# Substitutions in an antibody Fv against a UPF0033 domain-containing protein

The target is a UPF0033 domain-containing protein from Candidatus Lokiarchaeota.

Target sequence: MSIENLLHYKNMVIRKIDIKGQLCPLTFVYTKLALEELNKDDLLEVELDFLPAIKNIPENCKRQGLAELVEVRELNKNRDIYELVLKKL

Starting Fv, numbered sequentially along each chain: VH: EVKLVESGGGLVQPGGSLKLSCATSGFNVGDADLYWVRQNSEKRLEWVAFIIAKRDATFYADIVKGRFTISRDNAKNTLYLQMSRLKSEDTAMYYCTRLFTYYDEEIGSRALKIDWGQGTLVTVSA VL: DIQMTQTTSSLSASLGDRVTISCRASQDIQDLLNWYQQKPDGTVKLLIFYADNLQSGVPSRFSGSGSGTDYSLTISNLEQEDIATYFCQQAYDLHLTFGGGTKLEIL

All structures and binding effects described here are computational predictions that await experimental testing.

## 1. Heavy-chain T101Q + light-chain Y92W

This candidate is predicted to bind more tightly than the starting Fv and becomes the parent. Heavy-chain T101 only rests against target L23, whereas the longer glutamine also reaches target L26 and hydrogen-bonds to Q22 and the L23 backbone. Light-chain W92 gives up the tyrosine's hydrogen bond to target E59 but keeps a backbone bond to N56 and spreads its larger ring across K55, N56 and E59. Either substitution could account for the gain.

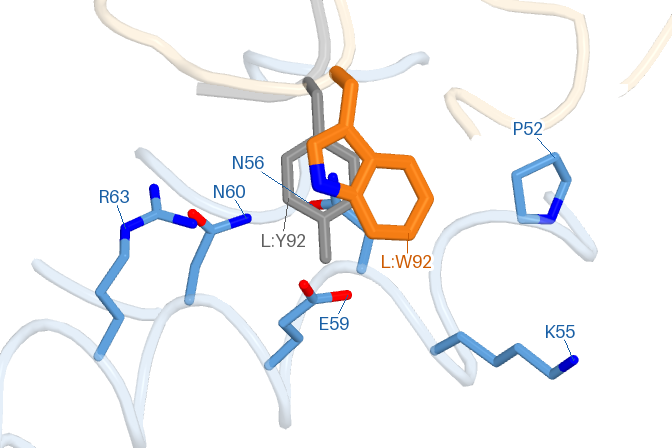
Light-chain Y92W near target K55, N56 and E59, with the old side chain in gray, the new one in orange and target residues in blue. Throughout, dashed lines are the polar contacts of just the one model drawn; the text goes by what most predictions agree on, which may be fewer bonds.

## 2. Heavy-chain R55N + R110W

The pair is predicted to diminish binding and is not kept. Heavy-chain R55 lies against target L33 and forms a salt bridge with E37, while asparagine only grazes L33. Heavy-chain W110 still hydrogen-bonds to target D49 but loses the arginine's salt bridge there and its contact with target F50. Two charge pairs disappear together, so their costs cannot be separated here.

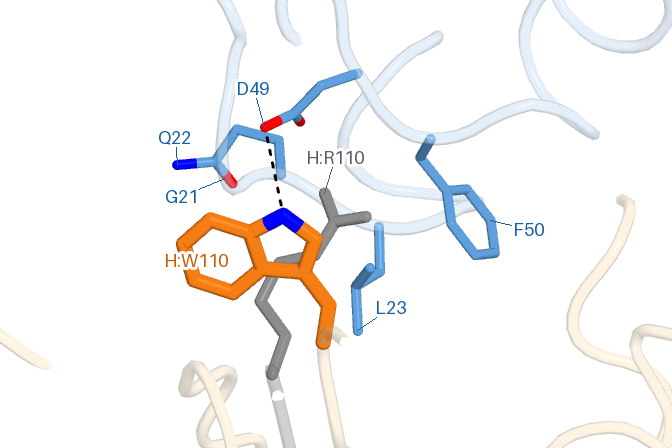
Heavy-chain R110W beside target G21, L23, D49 and F50.

## 3. Heavy-chain R110H

Histidine is predicted to be tolerated, with no gain, so the parent stands. It keeps the arginine's contacts with target G21 and L23 but loses those with D49 and F50. The salt bridge to target D49 therefore seems to contribute little.

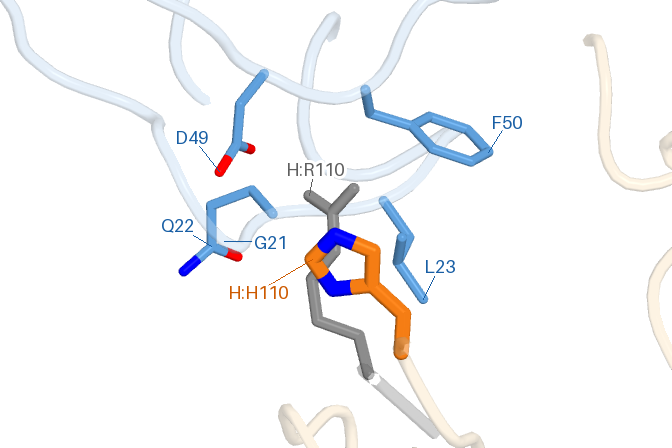
Heavy-chain R110H beside target G21, L23, D49 and F50.

## 4. Heavy-chain I52W + light-chain L94V

This candidate is predicted to bind far worse and is discarded. Heavy-chain I52 touches target Y30, and tryptophan adds V29 and L33, but heavy-chain R55 loses its contact with target L33. Shortening light-chain L94 to valine nearly removes its contact with target V29. Crowding by the indole, a gap left by valine, or both may be responsible.

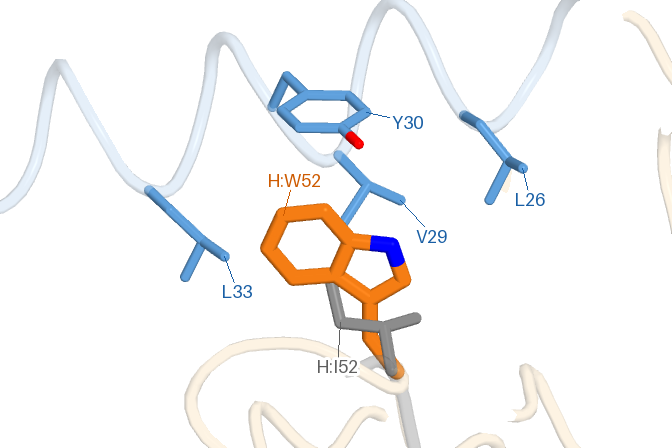
Heavy-chain I52W with target L26, V29, Y30 and L33.

## 5. Heavy-chain F59M + light-chain L32P + W92Q + D93L

Together these substitutions are predicted to be severely damaging, and none is kept. Heavy-chain M59 retains target V29 but loses K32, while light-chain P32 retains target C24 but loses F50 and P52. Light-chain Q92 makes new hydrogen bonds yet lacks the tryptophan's packing against target K55 and E59. Light-chain L93 cannot form the aspartate's salt bridge to target R63. The losses are too widespread to assign to one position.

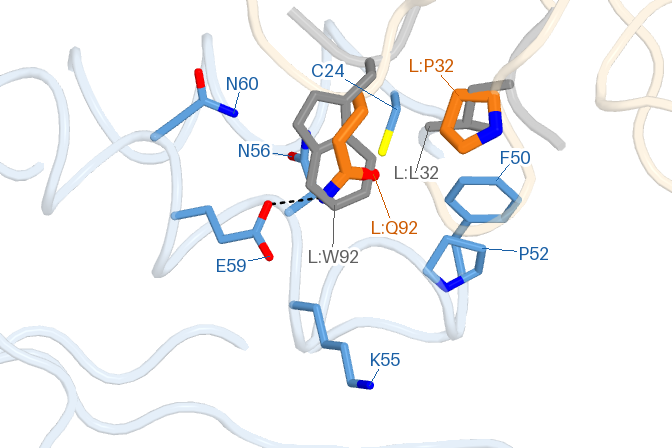
Light-chain W92Q + L32P with target C24, F50, P52, K55, N56 and E59.

## 6. Heavy-chain D33V

Valine is predicted to boost binding and is carried forward. The aspartate in CDR-H1 only brushes target L26 and Y30, whereas valine settles against L26. A small nonpolar side chain probably suits this hydrophobic helix face better than a carboxylate, which is costly to shield from water. Heavy-chain F50 also gains contact with target V29, and light-chain L94 with target F28, although heavy-chain L99 and Q101 ease away from target L26.

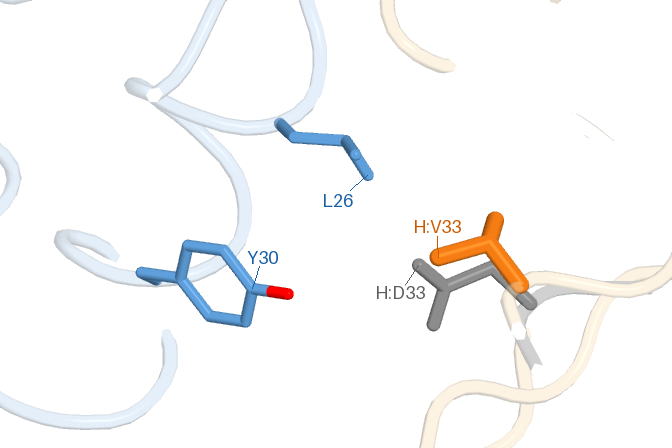
Heavy-chain D33V next to target L26 and Y30.

## 7. Heavy-chain F50R + light-chain Y50P

The candidate is predicted to bind much more weakly than the new parent and is dropped. Heavy-chain R50 puts a charge where phenylalanine met target V29, and that contact almost vanishes. Light-chain Y50 lies against target L23 and F50 and hydrogen-bonds to the C24 backbone, none of which proline preserves. One or both aromatic rings appear important.

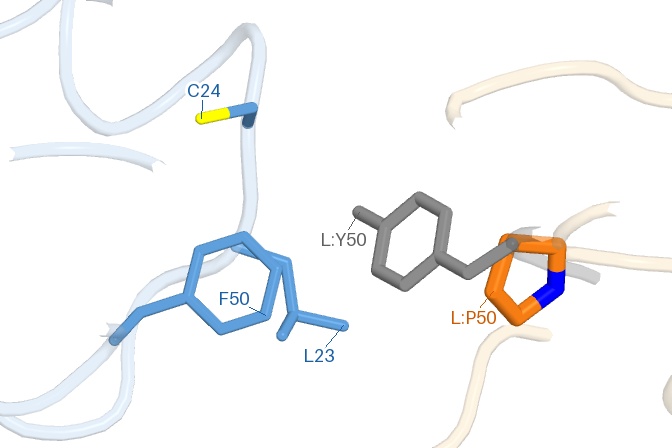
Light-chain Y50P with target L23, C24 and F50.

## 8. Heavy-chain L99E + light-chain D93T + L94F + L96Y

Predicted binding is essentially unchanged, and the parent is retained. Heavy-chain E99, like the leucine, only skims target L26. In CDR-L3, light-chain T93 loses the salt bridge to target R63, while light-chain F94 and Y96 both pack against target P25. Light-chain Q27 and W92 also gain hydrogen bonds to the target, so gains and losses may cancel.

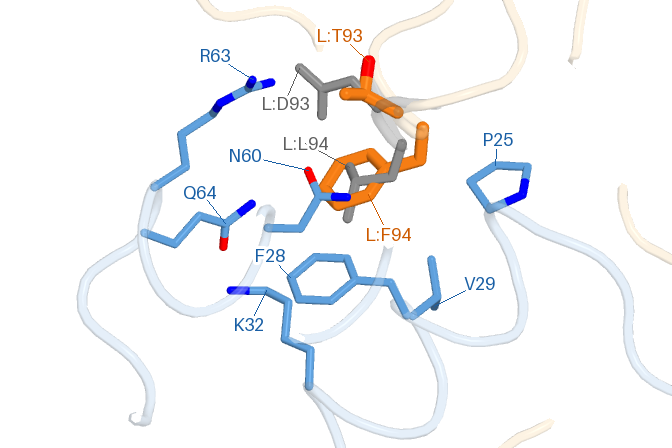
Light-chain L94F + D93T near target P25, F28, V29 and R63.

## 9. Heavy-chain I52R + light-chain D28Q

This pair is predicted to diminish binding sharply and is set aside. Heavy-chain R52 keeps contact with target Y30 and adds L33, but it brings bulk and charge to a largely nonpolar patch, and neighboring heavy-chain K54 and R55 lose packing there. Light-chain Q28 forfeits the aspartate's salt bridge to target K55. As in candidate 4, a large residue at heavy-chain position 52 accompanies a large loss, though neither candidate isolates it.

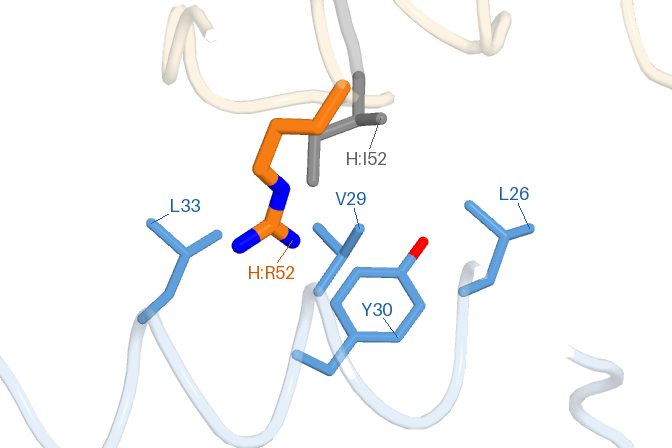
Heavy-chain I52R with target L26, V29, Y30 and L33.

## 10. Heavy-chain I52V + A111K + light-chain D28G + L94N

The combination is predicted to bind worse, leaving the parent in place. Heavy-chain V52 still meets target Y30, and heavy-chain K111, like alanine, hardly reaches target L23. Light-chain G28 removes the salt bridge to target K55. Light-chain N94 stays against target F28 and V29, but a polar amide probably matches them less well than leucine does.

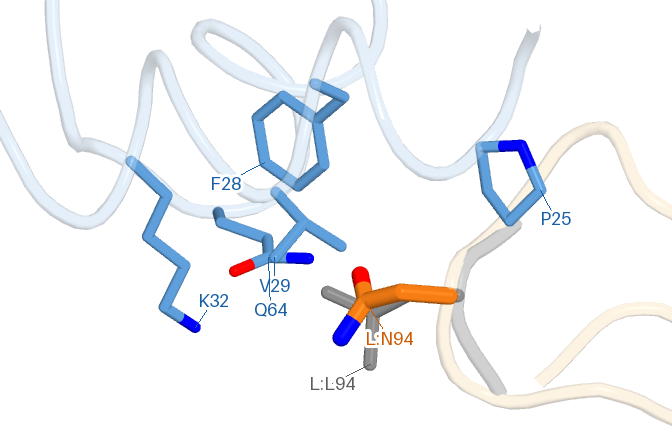
Light-chain L94N near target P25, F28 and V29.

## 11. Heavy-chain K54N + light-chain Q30N + L32M + D93Q

These substitutions are predicted to be tolerated without benefit and are not adopted. Light-chain N30 adds a hydrogen bond to target K55, and light-chain M32 keeps target C24 and F50 while reaching P52. In exchange, heavy-chain N54 loses target L33, and light-chain Q93 touches target R63 without a salt bridge. Methionine seems an adequate nonpolar replacement for light-chain L32.

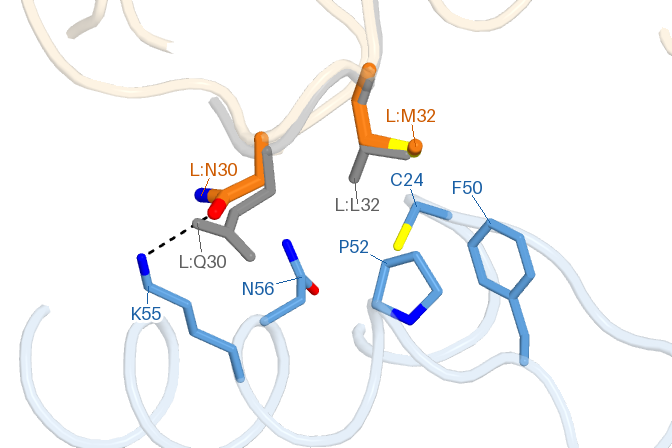
Light-chain L32M + Q30N with target C24, F50, P52 and K55.

## 12. Heavy-chain F59Y + A111S + L112R + light-chain L94S

Far weaker binding is predicted, and the parent stays. Heavy-chain F59 spans target V29, K32 and L33, but tyrosine holds only V29. Light-chain S94 largely withdraws from target F28 and V29. Heavy-chain S111 remains peripheral, and heavy-chain R112 keeps target L23 while adding a hydrogen bond to the C24 backbone. Thinner packing along the target helix plausibly outweighs that bond.

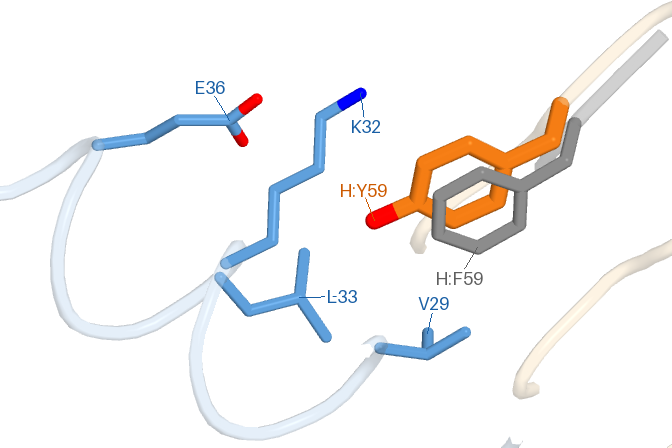
Heavy-chain F59Y beside target V29, K32, L33 and E36.

## 13. Heavy-chain F59L

Leucine is predicted to be damaging and is not kept. Of the ring's contacts with target V29, K32 and L33, only K32 remains, and heavy-chain R55 also loses its salt bridge to target E37. This single substitution suggests that hydrophobicity alone is insufficient, and that the reach and flat shape of phenylalanine matter.

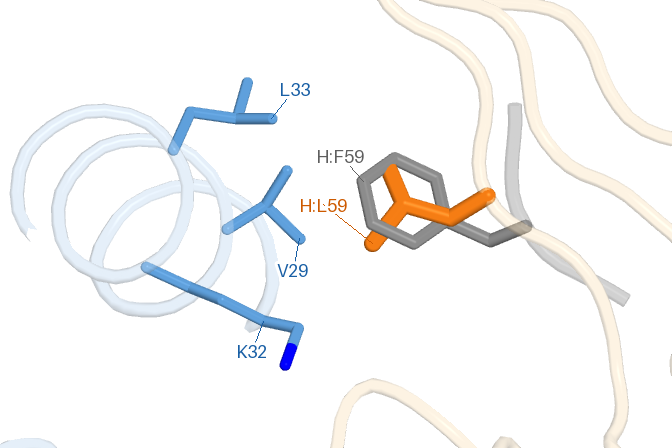
Heavy-chain F59L beside target V29, K32 and L33.

## 14. Heavy-chain R110A

The alanine candidate is predicted to bind about as well as the parent, which is retained. Only the contact with target L23 survives, while those with G21, D49 and F50 are lost. Together with candidate 3, this implies that the arginine's interactions bring little net benefit, perhaps because ordering and desolvating a long charged side chain offsets them.

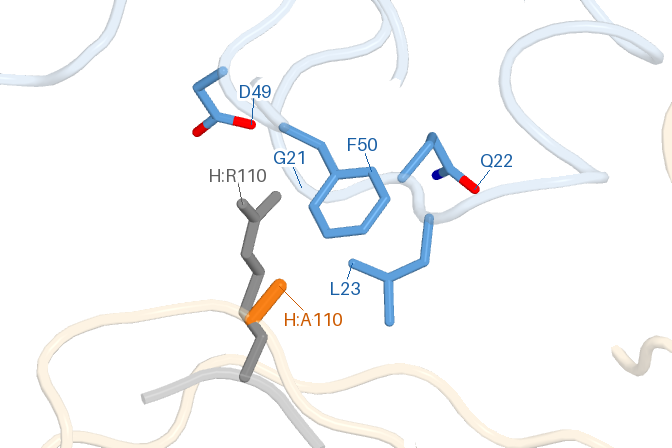
Heavy-chain R110A near target G21, L23, D49 and F50.

## 15. Heavy-chain F59K + light-chain L32Y + L94Y + L96S

This set is predicted to bind much worse and is rejected. Heavy-chain K59 trades the ring's packing for a salt bridge to target E36. Light-chain Y32 exchanges target F50 for N56, light-chain Y94 exchanges target F28 for K32, and light-chain S96 loses a marginal contact with target P25. The Fv also shifts on the target, and heavy-chain Q101 loses its hydrogen bond to target Q22, suggesting that the new side chains fit the original arrangement poorly.

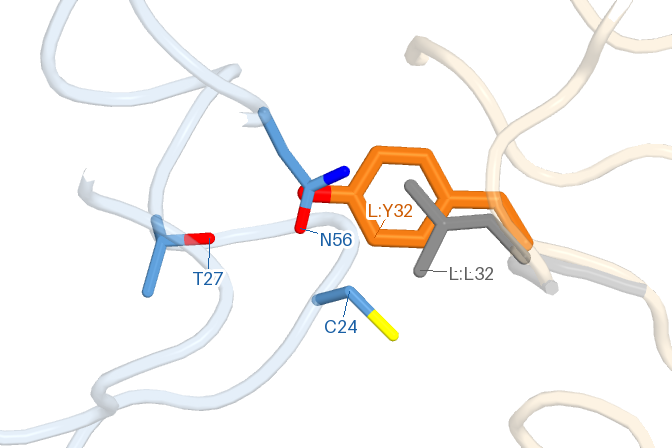
Light-chain L32Y with target C24, T27 and N56, the parent being superimposed on the new pose.

## 16. Heavy-chain V33S + R110Y

The pair is predicted to bind more weakly and is not carried forward. Heavy-chain S33 gives up most of the valine's contact with target L26. Heavy-chain Y110 keeps target G21 and L23 but loses D49 and F50, just as the tolerated histidine does. Serine is thus the likelier cause, although tyrosine is not tested alone.

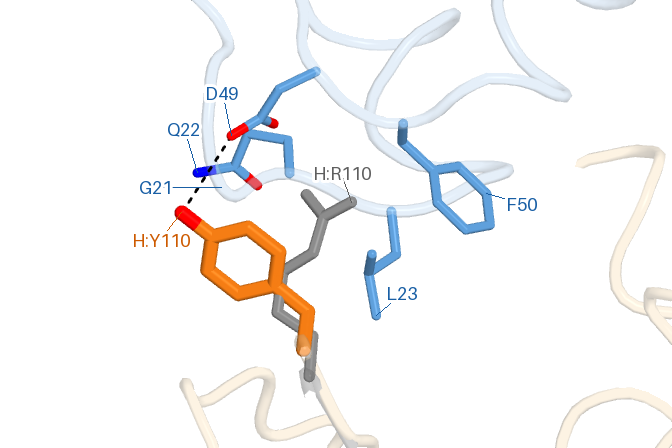
Heavy-chain R110Y near target G21, L23, D49 and F50.

## 17. Heavy-chain F59A + R110A + A111R + light-chain L32A

These substitutions are predicted to diminish binding greatly, so the parent is unchanged. Heavy-chain A59 no longer reaches target V29, K32 or L33, and light-chain A32 loses target C24 and F50. Heavy-chain A110 still touches target G21 and L23, while heavy-chain R111 finds no stable partner. Because R110A alone is tolerated, the two emptied hydrophobic sites are the more probable explanation.

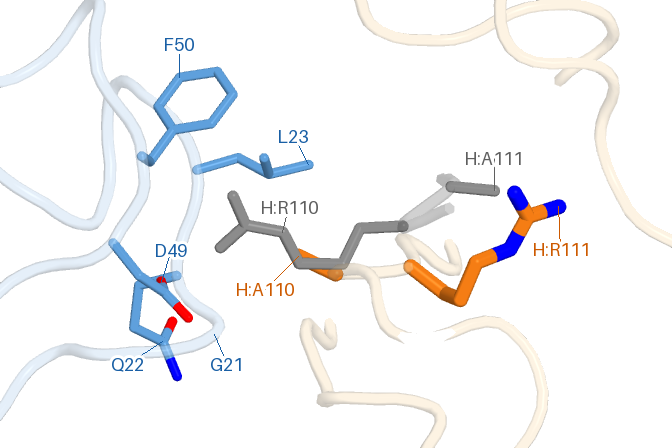
Heavy-chain R110A + A111R with target G21, L23, D49 and F50.

## 18. Heavy-chain K54P + R110P + light-chain D31Y + A91D

The combination is predicted to be advantageous and becomes the parent. Heavy-chain P54 keeps the lysine's contacts with target Y30 and L33, and heavy-chain P110 keeps only target L23. Both prolines may stiffen their loops. Light-chain Y31 reaches target P52 where aspartate had no lasting contact, and light-chain D91 meets target P25 more fully than alanine did. Light-chain Q27 and W92 gain hydrogen bonds to target E59, while light-chain D28 and Q30 release target K55. No single substitution can be credited.

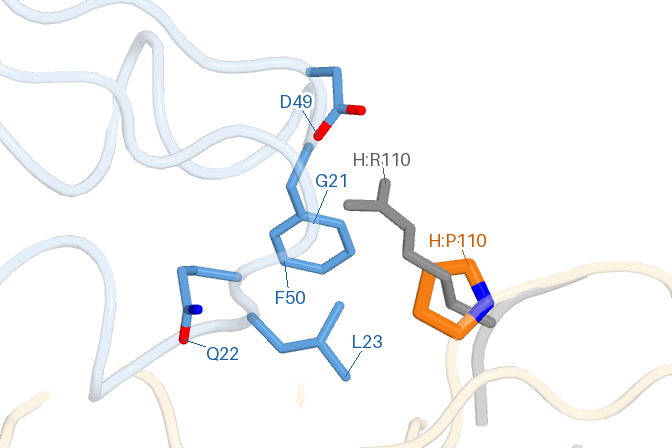
Heavy-chain R110P with target G21, L23, D49 and F50.

## Final design

Candidate 18 is the best design overall and is predicted to bind far more tightly than the starting Fv, with a confidently modelled interface. It carries heavy-chain D33V + K54P + T101Q + R110P and light-chain D31Y + A91D + Y92W.

Final sequence: VH: EVKLVESGGGLVQPGGSLKLSCATSGFNVGDAVLYWVRQNSEKRLEWVAFIIAPRDATFYADIVKGRFTISRDNAKNTLYLQMSRLKSEDTAMYYCTRLFQYYDEEIGSPALKIDWGQGTLVTVSA VL: DIQMTQTTSSLSASLGDRVTISCRASQDIQYLLNWYQQKPDGTVKLLIFYADNLQSGVPSRFSGSGSGTDYSLTISNLEQEDIATYFCQQDWDLHLTFGGGTKLEIL

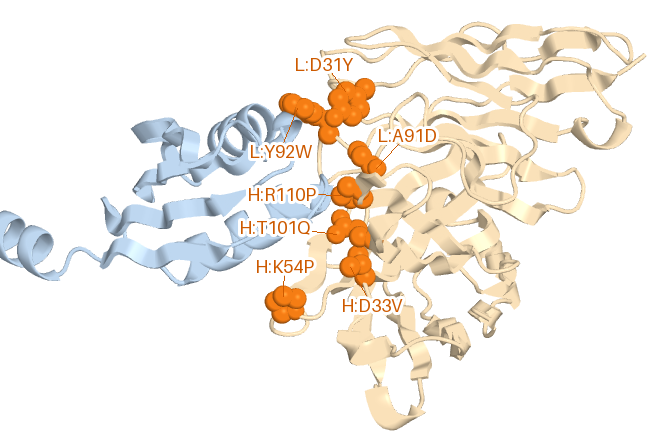
The final complex, with the target in pale blue, the Fv in pale orange and side chains that differ from the start as orange spheres.

## What the target wants from a binder

The predictions favor close nonpolar coverage of the target helix from L26 to L33. The clearest evidence, from single substitutions, supports valine at heavy-chain position 33 against target L26 and phenylalanine at heavy-chain position 59 across target V29, K32 and L33. Combined substitutions also point to keeping heavy-chain F50 and I52, and a hydrophobic residue such as leucine or phenylalanine at light-chain position 94.

Around target L23, C24 and F50, the favored designs use light-chain Y50 and heavy-chain Q101, which combine packing with hydrogen bonds to the target backbone, and leucine or methionine at light-chain position 32. On the helix spanning target P52 to R63, the best design places the aromatic light-chain Y31 and W92, supported by polar contacts from light-chain Q27 and D93, although their individual contributions are unresolved.

Salt bridges are a less dependable guide. Heavy-chain position 110 can give up its bridge to target D49 at no evident cost in predicted binding, whereas candidates lacking the bridge from heavy-chain R55 to target E37 fare worse, always alongside other losses. Overall, the predictions argue against shrinking the hydrophobic anchors, replacing them with polar or charged residues, enlarging heavy-chain position 52, or placing proline at light-chain positions 32 and 50.